# Designing a minibinder against a Neisseria MazG domain protein

The target is the NTP pyrophosphohydrolase MazG putative catalytic core domain-containing protein from Neisseria.

Target sequence: MMQTRIEQAQNHDRMCQCKDNIQSVLFMLQSISELLAGYRGDMPLDTVAFFFLIRAVEKELRQEMEYLHKC

Starting binder sequence: MFEEILEKALKGKITKEPVIYELLAIVFDEAYSVVEALIDDYKKHNMPEEEIKDLEESAKKAKKMAKILKKAAKKVED

The predicted pose of the binder on its target:
């Protein structure tokens, strides 16, 4: 049967895609952290937009964990 | 916990930068957990060692960033 070879190829592709996605998420998180470290304003940050951005990134992480559970 | 902190921030009850740092640290800890799970899968399926090493560096960076951000949250409270 070819089903085992198909499953191995699908798992390989999933792991490669997951690596790409999670490393992109880490890049976004690092960039956000660097912007915060460079902020020098005397006024408070506009936190609402920033919280939505963090929420979007966190949601992406949960999606990647779900992919990992499909093995 | 993440959702609770985020909900309070969106309702305008938390306006200080320490909350932002705390939320980022939580997300980096979550990223660390995802990368560790992926490393386990890579090893189980005998993926190339170069790829595993790259992921291990990513996990180390994520954990380091979480620690830095937790410290930053404490400092800004003052």
């Amino acid at each position: 049967m070819m089903q085992t070879r198909i499953e191995q190829a699908q798992n390989h592709d999933r792991m490669c895609q997951c690596k790409d996605n999670i490393q992109s998420v880490l890049f976004m998180l690092q960039s956000i952290s660097e912007l915060l470290a460079g902020y020098r304003g005397d006024m408070p940050l506009d936190t609402v937009a920033f919280f939505f951005l963090i929420r979007a990134v966190e949601k992406e992480l949960r999606q990647e964990m779900e992919y990992l559970h499909k093995c | 916990m993440f959702e609770e902190i985020l909900e309070k921030a969106l309702k305008g009850k938390i306006t200080k930068e320490p909350v932002i740092y705390e939320l980022l640290a939580i997300v980096f800890d979550e990223a660390y957990s995802v990368v560790e799970a992926l490393i386990d899968d890579y090893k189980k399926h005998n993926m190339p060692e170069e790829e595993i090493k790259d992921l291990e560096e990513s996990a180390k960076k994520a954990k380091k960033m979480a620690k830095i951000l937790k410290k930053a949250a404490k400092k800004v409270e003052d």

All structures and outcomes described here are computed predictions, not laboratory measurements.

## Step 1

The binder's Met47 sits in a loop, against the target's His12 and Met15. How does predicted affinity change on swapping methionine 47 to tryptophan?

Result: Predicted affinity falls, so the starting design remains the parent sequence. Trp47 keeps both contacts and adds target Cys16, but three other binder residues lose packing on target Met15 or Lys19. The bulky ring may push its neighbors out of place.

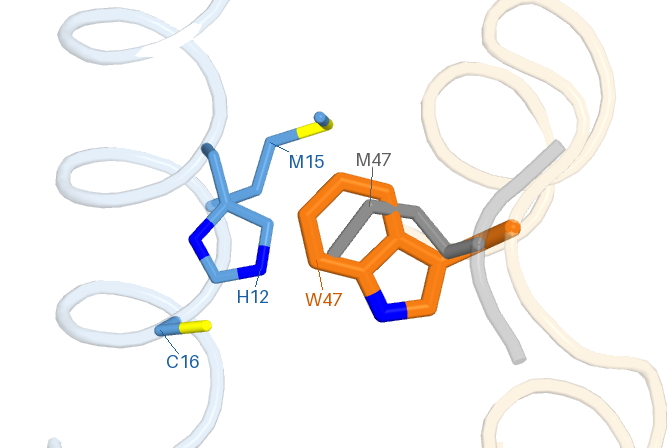
Methionine 47 to tryptophan, with the old side chain gray, the new one orange, and target His12, Met15 and Cys16 blue. Only one of the repeated predictions is pictured each time, with dashes for its possible hydrogen bonds; some don't hold up in repeat predictions, and the text doesn't count them.

## Step 2

Val19, in the binder's second helix, rests on target Phe51. What is swapping valine 19 to alanine likely to do to binding?

Result: It is predicted to enhance it, and the swap enters the parent sequence. Ala19 still meets Phe51, now joined by binder Lys16, although two contacts farther away disappear. A smaller side chain may let the helix settle better around the target's ring.

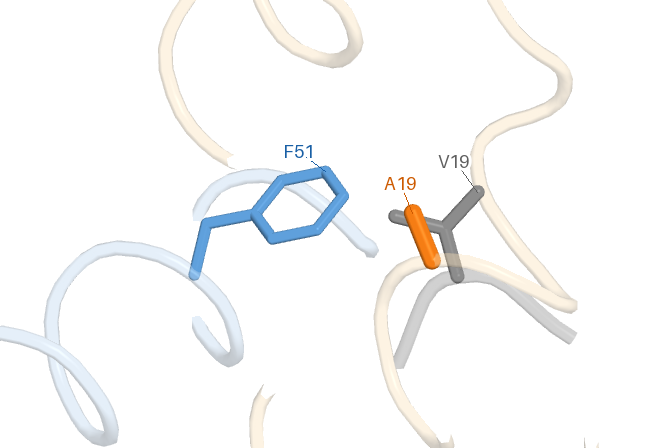
Valine 19 to alanine, beside target Phe51.

## Step 3

In the binder's first helix, Leu6 lies against target Phe51 and Arg55. Is binding gained or reduced by changing leucine 6 to glutamine?

Result: Predicted binding is reduced, and the swap is dropped. Gln6 keeps Phe51 but loses Arg55. A polar amide probably suits this spot less well than leucine, which can cover both an aromatic ring and an arginine's hydrocarbon stem.

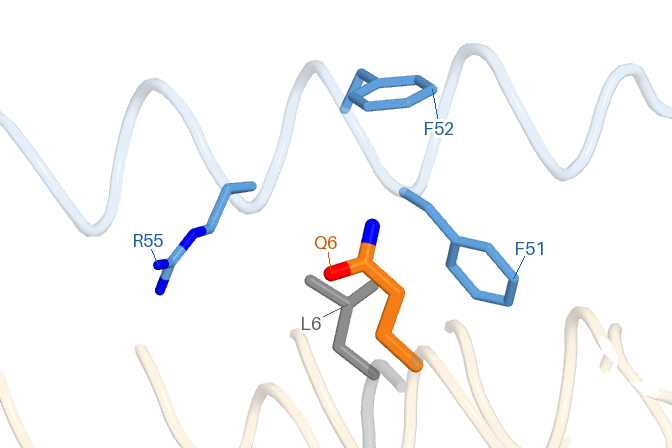
Leucine 6 to glutamine, with target Phe51, Phe52 and Arg55.

## Step 4

On the second helix, binder Leu23 contacts target Phe51, while binder Asp41 grazes target Arg14, Met15 and Leu68. What happens to predicted affinity with leucine 23 to valine and aspartate 41 to leucine?

Result: Predicted affinity holds about steady, and neither swap is kept. Val23 meets target Phe51 and Ile54, and Leu41 meets target Leu68 and Cys71. The added contacts bring no clear benefit, though opposing effects could be cancelling.

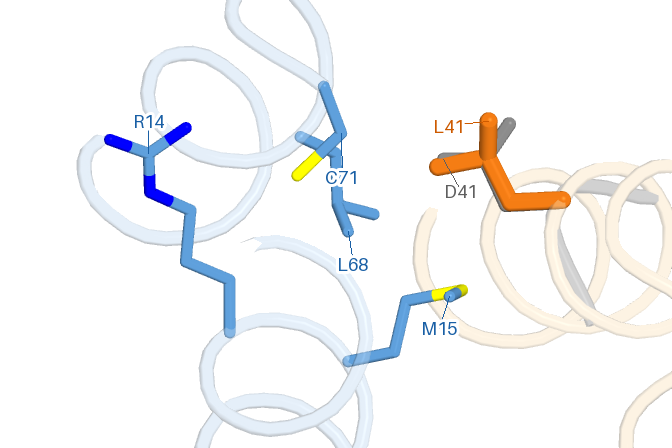
Aspartate 41 to leucine, with target Arg14, Met15, Leu68 and Cys71.

## Step 5

Binder Ile20 nestles among target Leu36, Thr47 and Phe51. Farther along the second helix, Tyr42 touches target Met15 and Lys19 and hydrogen-bonds to the Met15 backbone. What are isoleucine 20 to phenylalanine and tyrosine 42 to leucine likely to do to binding?

Result: They are predicted to diminish it greatly, and both are discarded. The binder can no longer be placed reliably, so its new contacts are unknown. Phenylalanine may crowd its site, and a leucine side chain cannot make tyrosine's hydrogen bond, but either or both could be responsible.

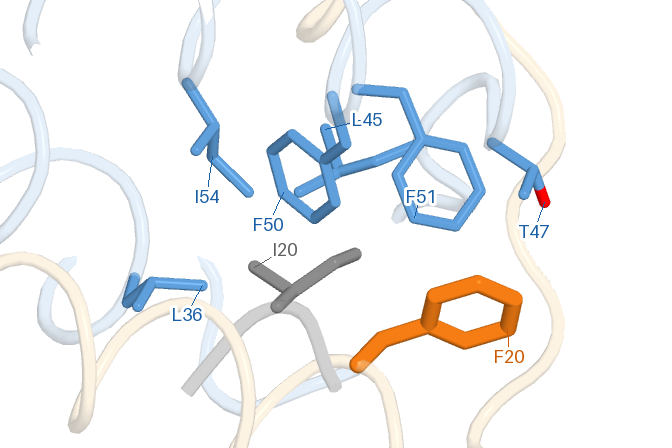
Isoleucine 20 to phenylalanine, with target Leu36, Thr47, Phe50 and Phe51.

## Step 6

Phe28, midway along the binder's second helix, leans on target Leu29, and binder Asp41 skims target Arg14, Met15 and Leu68. Is binding gained or reduced with phenylalanine 28 to tryptophan and aspartate 41 to leucine?

Result: Gained, in the prediction, and both swaps join the parent sequence. Trp28 covers target Leu29 and Gln30 and hydrogen-bonds to target Ser33, while Leu41 lies against target Met15, Leu68 and Cys71. The indole's hydrogen bond and the extra nonpolar packing plausibly outweigh the contacts that binder Asp54 loses. Leu41 brings no net gain with a different partner in step 4, but neither swap is tested alone, so the credit belongs to the pair.

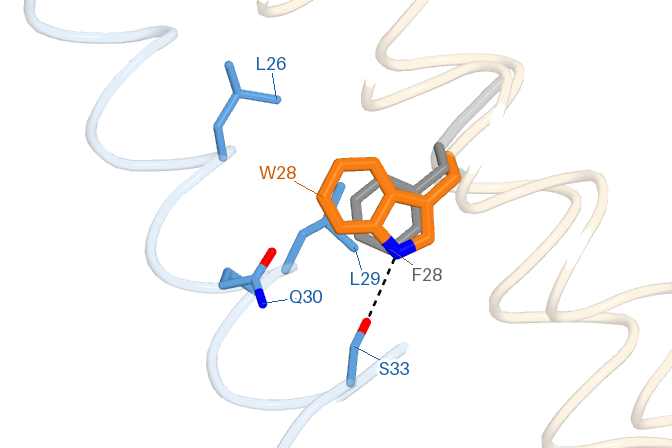
Phenylalanine 28 to tryptophan, with target Leu26, Leu29, Gln30 and Ser33.

## Step 7

In the second helix, binder Val27 contacts target Leu29 and Glu58, and binder Val35 just reaches target Ile22 and Leu26. How does predicted affinity respond to valine 27 to alanine and valine 35 to threonine?

Result: Predicted affinity stays roughly level, and the parent sequence stands. Ala27 makes only faint contacts, and Thr35 brushes Ile22. New packing by binder Trp28 and Leu38 may make up for the loss.

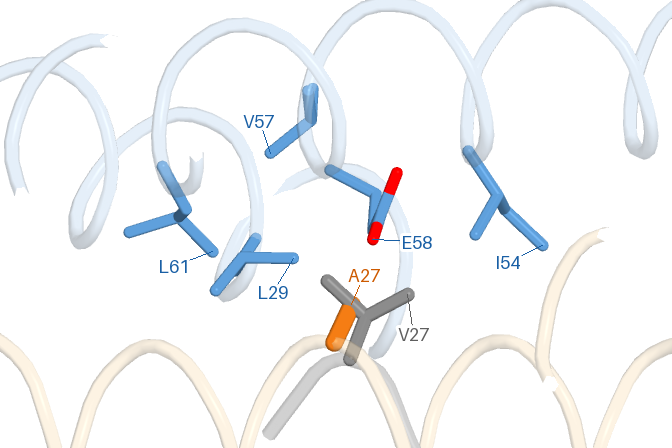
Valine 27 to alanine, with target Leu29, Ile54, Glu58 and Leu61.

## Step 8

Glu3 of the binder's first helix forms a salt bridge with target Arg62, and binder Ile20 contacts target Leu36, Thr47, Phe50 and Phe51. What are glutamate 3 to aspartate and isoleucine 20 to leucine likely to do to binding?

Result: Little change is predicted, and neither is retained. Asp3 preserves the bridge, while Leu20 trades target Thr47 for Ile54. Both swaps conserve the original chemistry, which probably explains the tolerance.

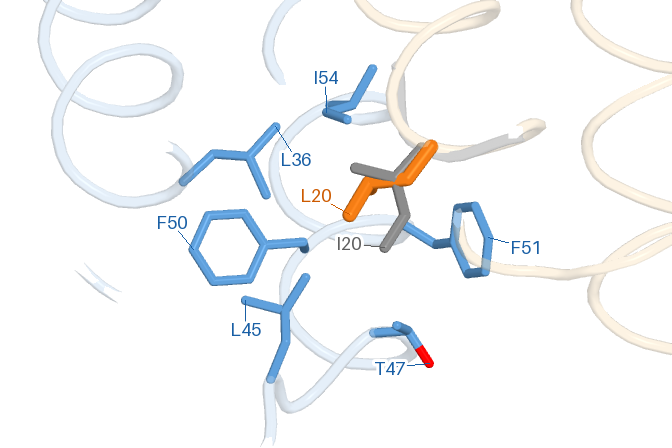
Isoleucine 20 to leucine, with target Leu36, Thr47, Phe50, Phe51 and Ile54.

## Step 9

Binder Glu30, on the second helix, presses against target Glu58, bringing two negative charges together. Is binding gained or reduced with glutamate 30 to leucine?

Result: Neither; predicted binding is about the same, and Glu30 stays. Leu30 removes the charge pairing and contacts target Glu58 and Leu61, but binder Glu3 loses its bridge to target Arg62. The repulsion may cost little in the first place.

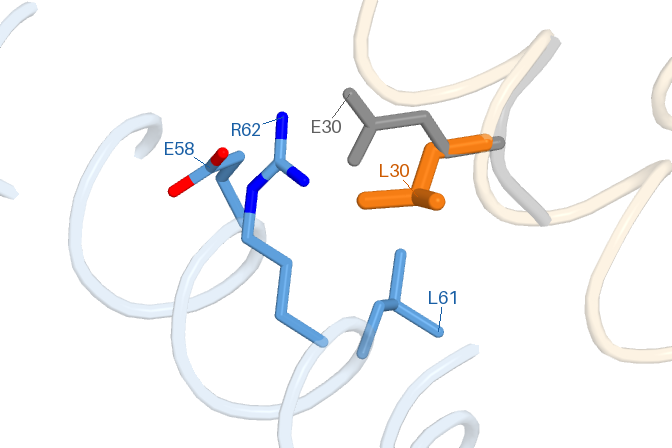
Glutamate 30 to leucine, with target Glu58, Leu61 and Arg62.

## Step 10

On the binder's third helix, Leu55 rests on target Lys19 and Ser58 hardly reaches target Leu26. What change in predicted affinity follows leucine 55 to aspartate and serine 58 to tryptophan?

Result: Predicted affinity scarcely moves, so both are set aside. Asp55 forms a salt bridge with Lys19, and Trp58 spreads over target Leu26, Phe27 and Gln30. Losses elsewhere, including binder Tyr42's hydrogen bond, may offset these additions.

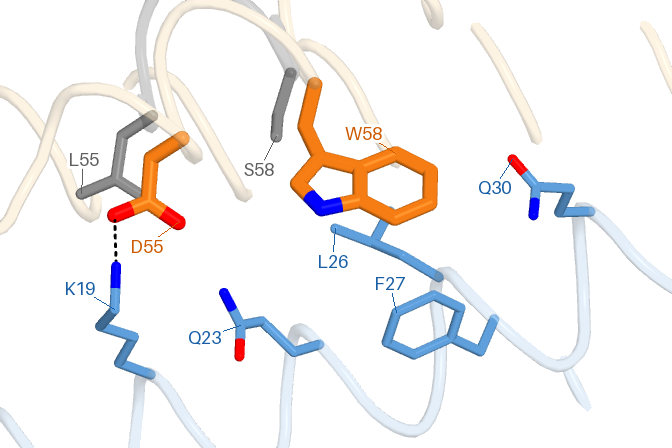
Serine 58 to tryptophan and leucine 55 to aspartate, with target Lys19, Leu26, Phe27 and Gln30.

## Step 11

His45, late in the binder's second helix, touches target Asn11 and Met15. What is histidine 45 to asparagine likely to do to binding?

Result: Next to nothing, by prediction, and His45 remains. Asn45 replaces the packing with a hydrogen bond to Asn11, apparently an even trade.

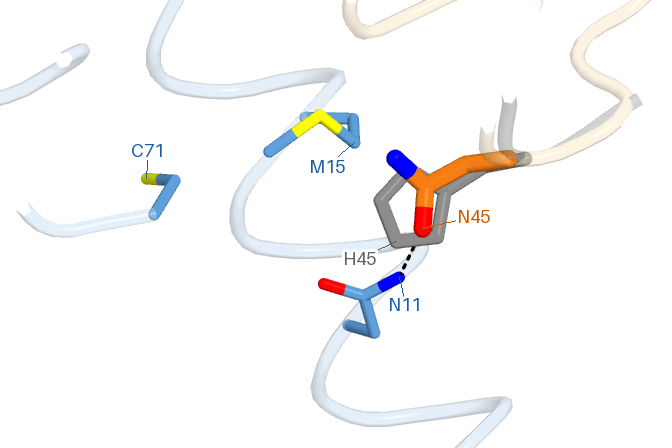
Histidine 45 to asparagine, with target Asn11, Met15 and Cys71.

## Step 12

The binder's own Ser33, in the second helix, makes glancing contact with target Met65. Is binding gained or reduced with serine 33 to aspartate?

Result: Neither; modelled binding is essentially unchanged, and the swap is not kept. Asp33 likewise only skims Met65, so its charge probably stays exposed to water.

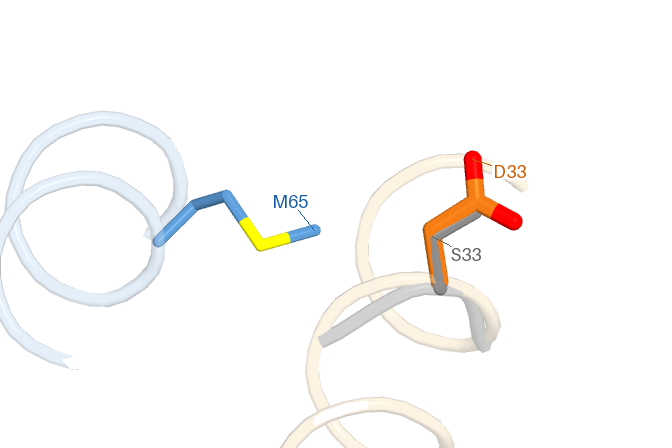
Binder serine 33 to aspartate, beside target Met65.

## Step 13

Along the second helix, binder Val35 lightly touches target Ile22 and Leu26, and binder Ala37 sits on target Met65. How does predicted affinity change with valine 35 to isoleucine and alanine 37 to serine?

Result: Predicted affinity holds roughly steady, leaving the parent sequence in place. Ile35 packs more fully against Ile22 and Leu26, while Ser37 loosens its hold on Met65. One change may balance the other.

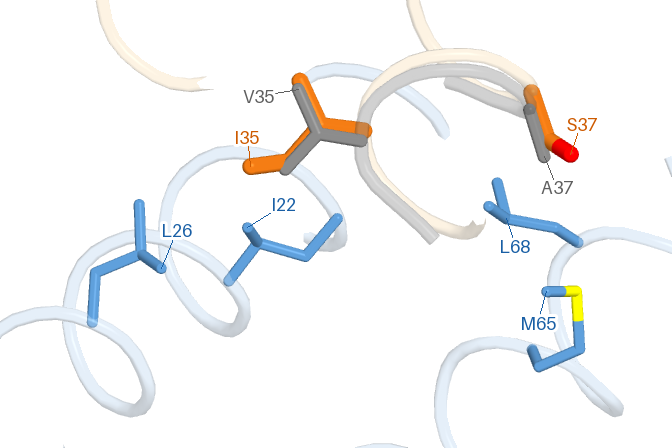
Valine 35 to isoleucine and alanine 37 to serine, with target Ile22, Leu26, Met65 and Leu68.

## Step 14

Phe2 in the binder's first helix covers target Ile54, Arg55 and Glu58, and Ser58 in its third grazes target Leu26. What are phenylalanine 2 to histidine and serine 58 to leucine likely to do to binding?

Result: They are expected to diminish it, and both are dropped. Leu58 packs against Leu26, but His2 finds no lasting contact, and binder Leu10 loses target Phe51 and Phe52. The more polar ring may loosen the first helix, though this step cannot separate the swaps.

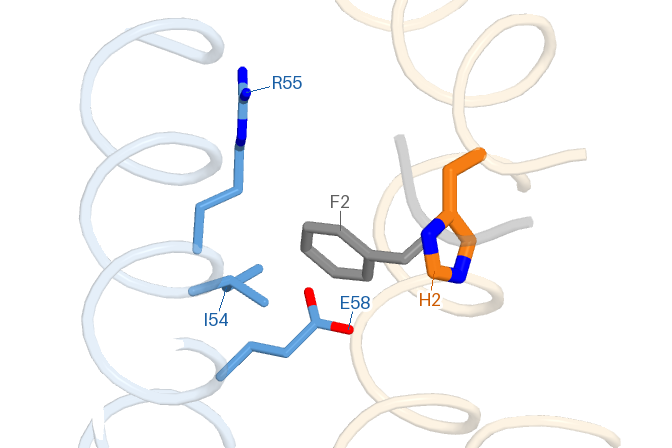
Phenylalanine 2 to histidine, with target Ile54, Arg55 and Glu58.

## Step 15

Glu17, early in the binder's second helix, has no consistent partner on the target. Is binding gained or reduced with glutamate 17 to leucine?

Result: Neither; computed binding is much the same, and Glu17 stays. Leu17 only brushes target Leu36 and Leu45, probably too distant to bury much surface.

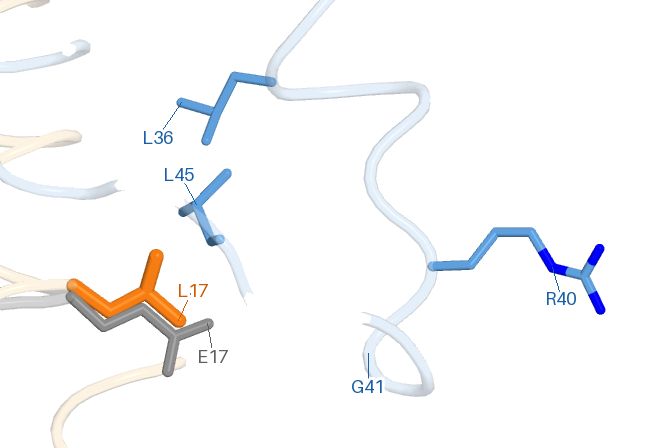
Glutamate 17 to leucine, with target Leu36, Arg40, Gly41 and Leu45.

## Step 16

Binder Ala9, in the first helix, touches target Phe51, and the binder's loop residue Met47 lies on target His12 and Met15. What happens to predicted affinity with alanine 9 to phenylalanine and methionine 47 to isoleucine?

Result: Predicted affinity falls, and neither swap survives. Phe9 reaches target Thr47 as well as Phe51, but binder Leu6 and Leu10 lose contacts, and Ile47 scarcely reaches His12 and Met15. Crowding at position 9, shorter reach at 47, or both could explain the drop.

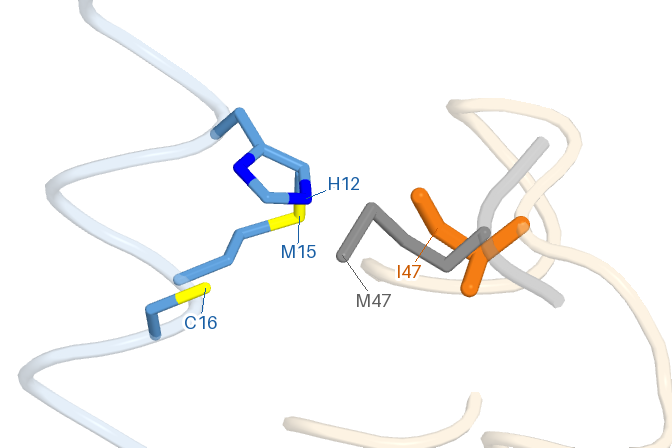
Methionine 47 to isoleucine, with target His12, Met15 and Cys16.

## Step 17

Binder Glu3 pairs its charge with target Arg62. What is glutamate 3 to histidine likely to do to binding?

Result: Little effect is predicted, and the parent sequence is unchanged. His3 gives up the salt bridge and only grazes target Glu58 and Arg62. The bridge seems to contribute little, as is common for ion pairs exposed to water.

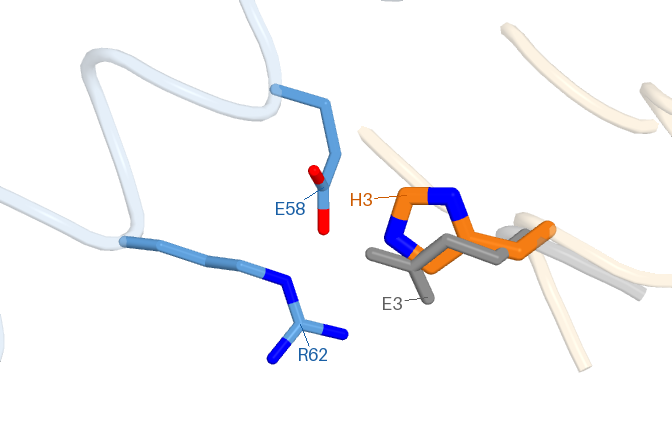
Glutamate 3 to histidine, with target Glu58 and Arg62.

## Step 18

Binder Leu6 rests on target Phe51 and Arg55, and binder Met47 on target His12 and Met15. Is binding gained or reduced with leucine 6 to arginine and methionine 47 to lysine?

Result: Reduced, according to the prediction, so both are rejected. Arg6 loses Phe51 and brings positive charge close to Arg55, while Lys47 hydrogen-bonds to His12 and still touches Met15. As in step 3, losing a nonpolar residue at position 6 may hurt, but Lys47 could share the blame.

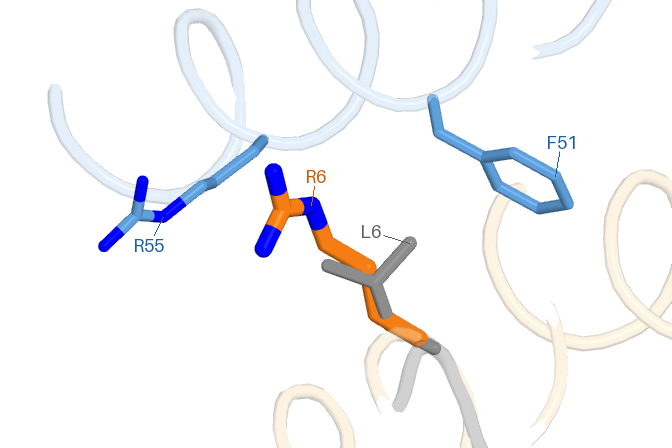
Leucine 6 to arginine, with target Phe51 and Arg55.

## The best design and what the target favors

The best design carries valine 19 to alanine, phenylalanine 28 to tryptophan and aspartate 41 to leucine. It is predicted to bind far better than the start, and its interface is modelled with confidence.

Final binder sequence: MFEEILEKALKGKITKEPAIYELLAIVWDEAYSVVEALIDLYKKHNMPEEEIKDLEESAKKAKKMAKILKKAAKKVED

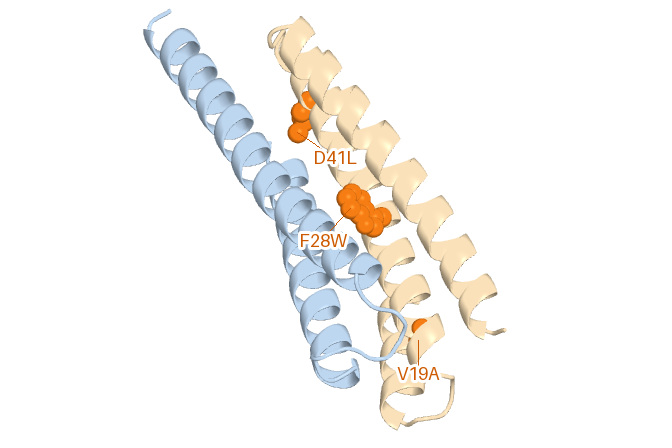
The whole final complex, with the target pale blue, the binder pale orange, and side chains that differ from the start as orange spheres.

The predictions favor a long, mostly nonpolar binder face laid along the target's helices. Around target Phe51 and Ile54, that means hydrophobic binder residues at Phe2, Leu6, Leu10 and position 20, where isoleucine or leucine appears to serve, with small alanines at 9 and 19.

In the middle, the favored design has binder Trp28, which combines packing with a hydrogen bond to target Ser33. Near target Met15, it has nonpolar Leu41, hydrogen-bonding Tyr42 and flexible Met47. The gain from Trp28 and Leu41 is established only for the pair.

The predictions argue against a polar residue at binder position 6 and a bulky ring at 47. With less certainty, because the swaps come in pairs, they also disfavor histidine at 2, phenylalanine at 9 or 20, leucine at 42, and isoleucine or lysine at 47. Binder positions 3, 17, 30, 33 and 45 tolerate the swaps tried without improving, and a new contact tends to offer little when existing packing is lost along with it.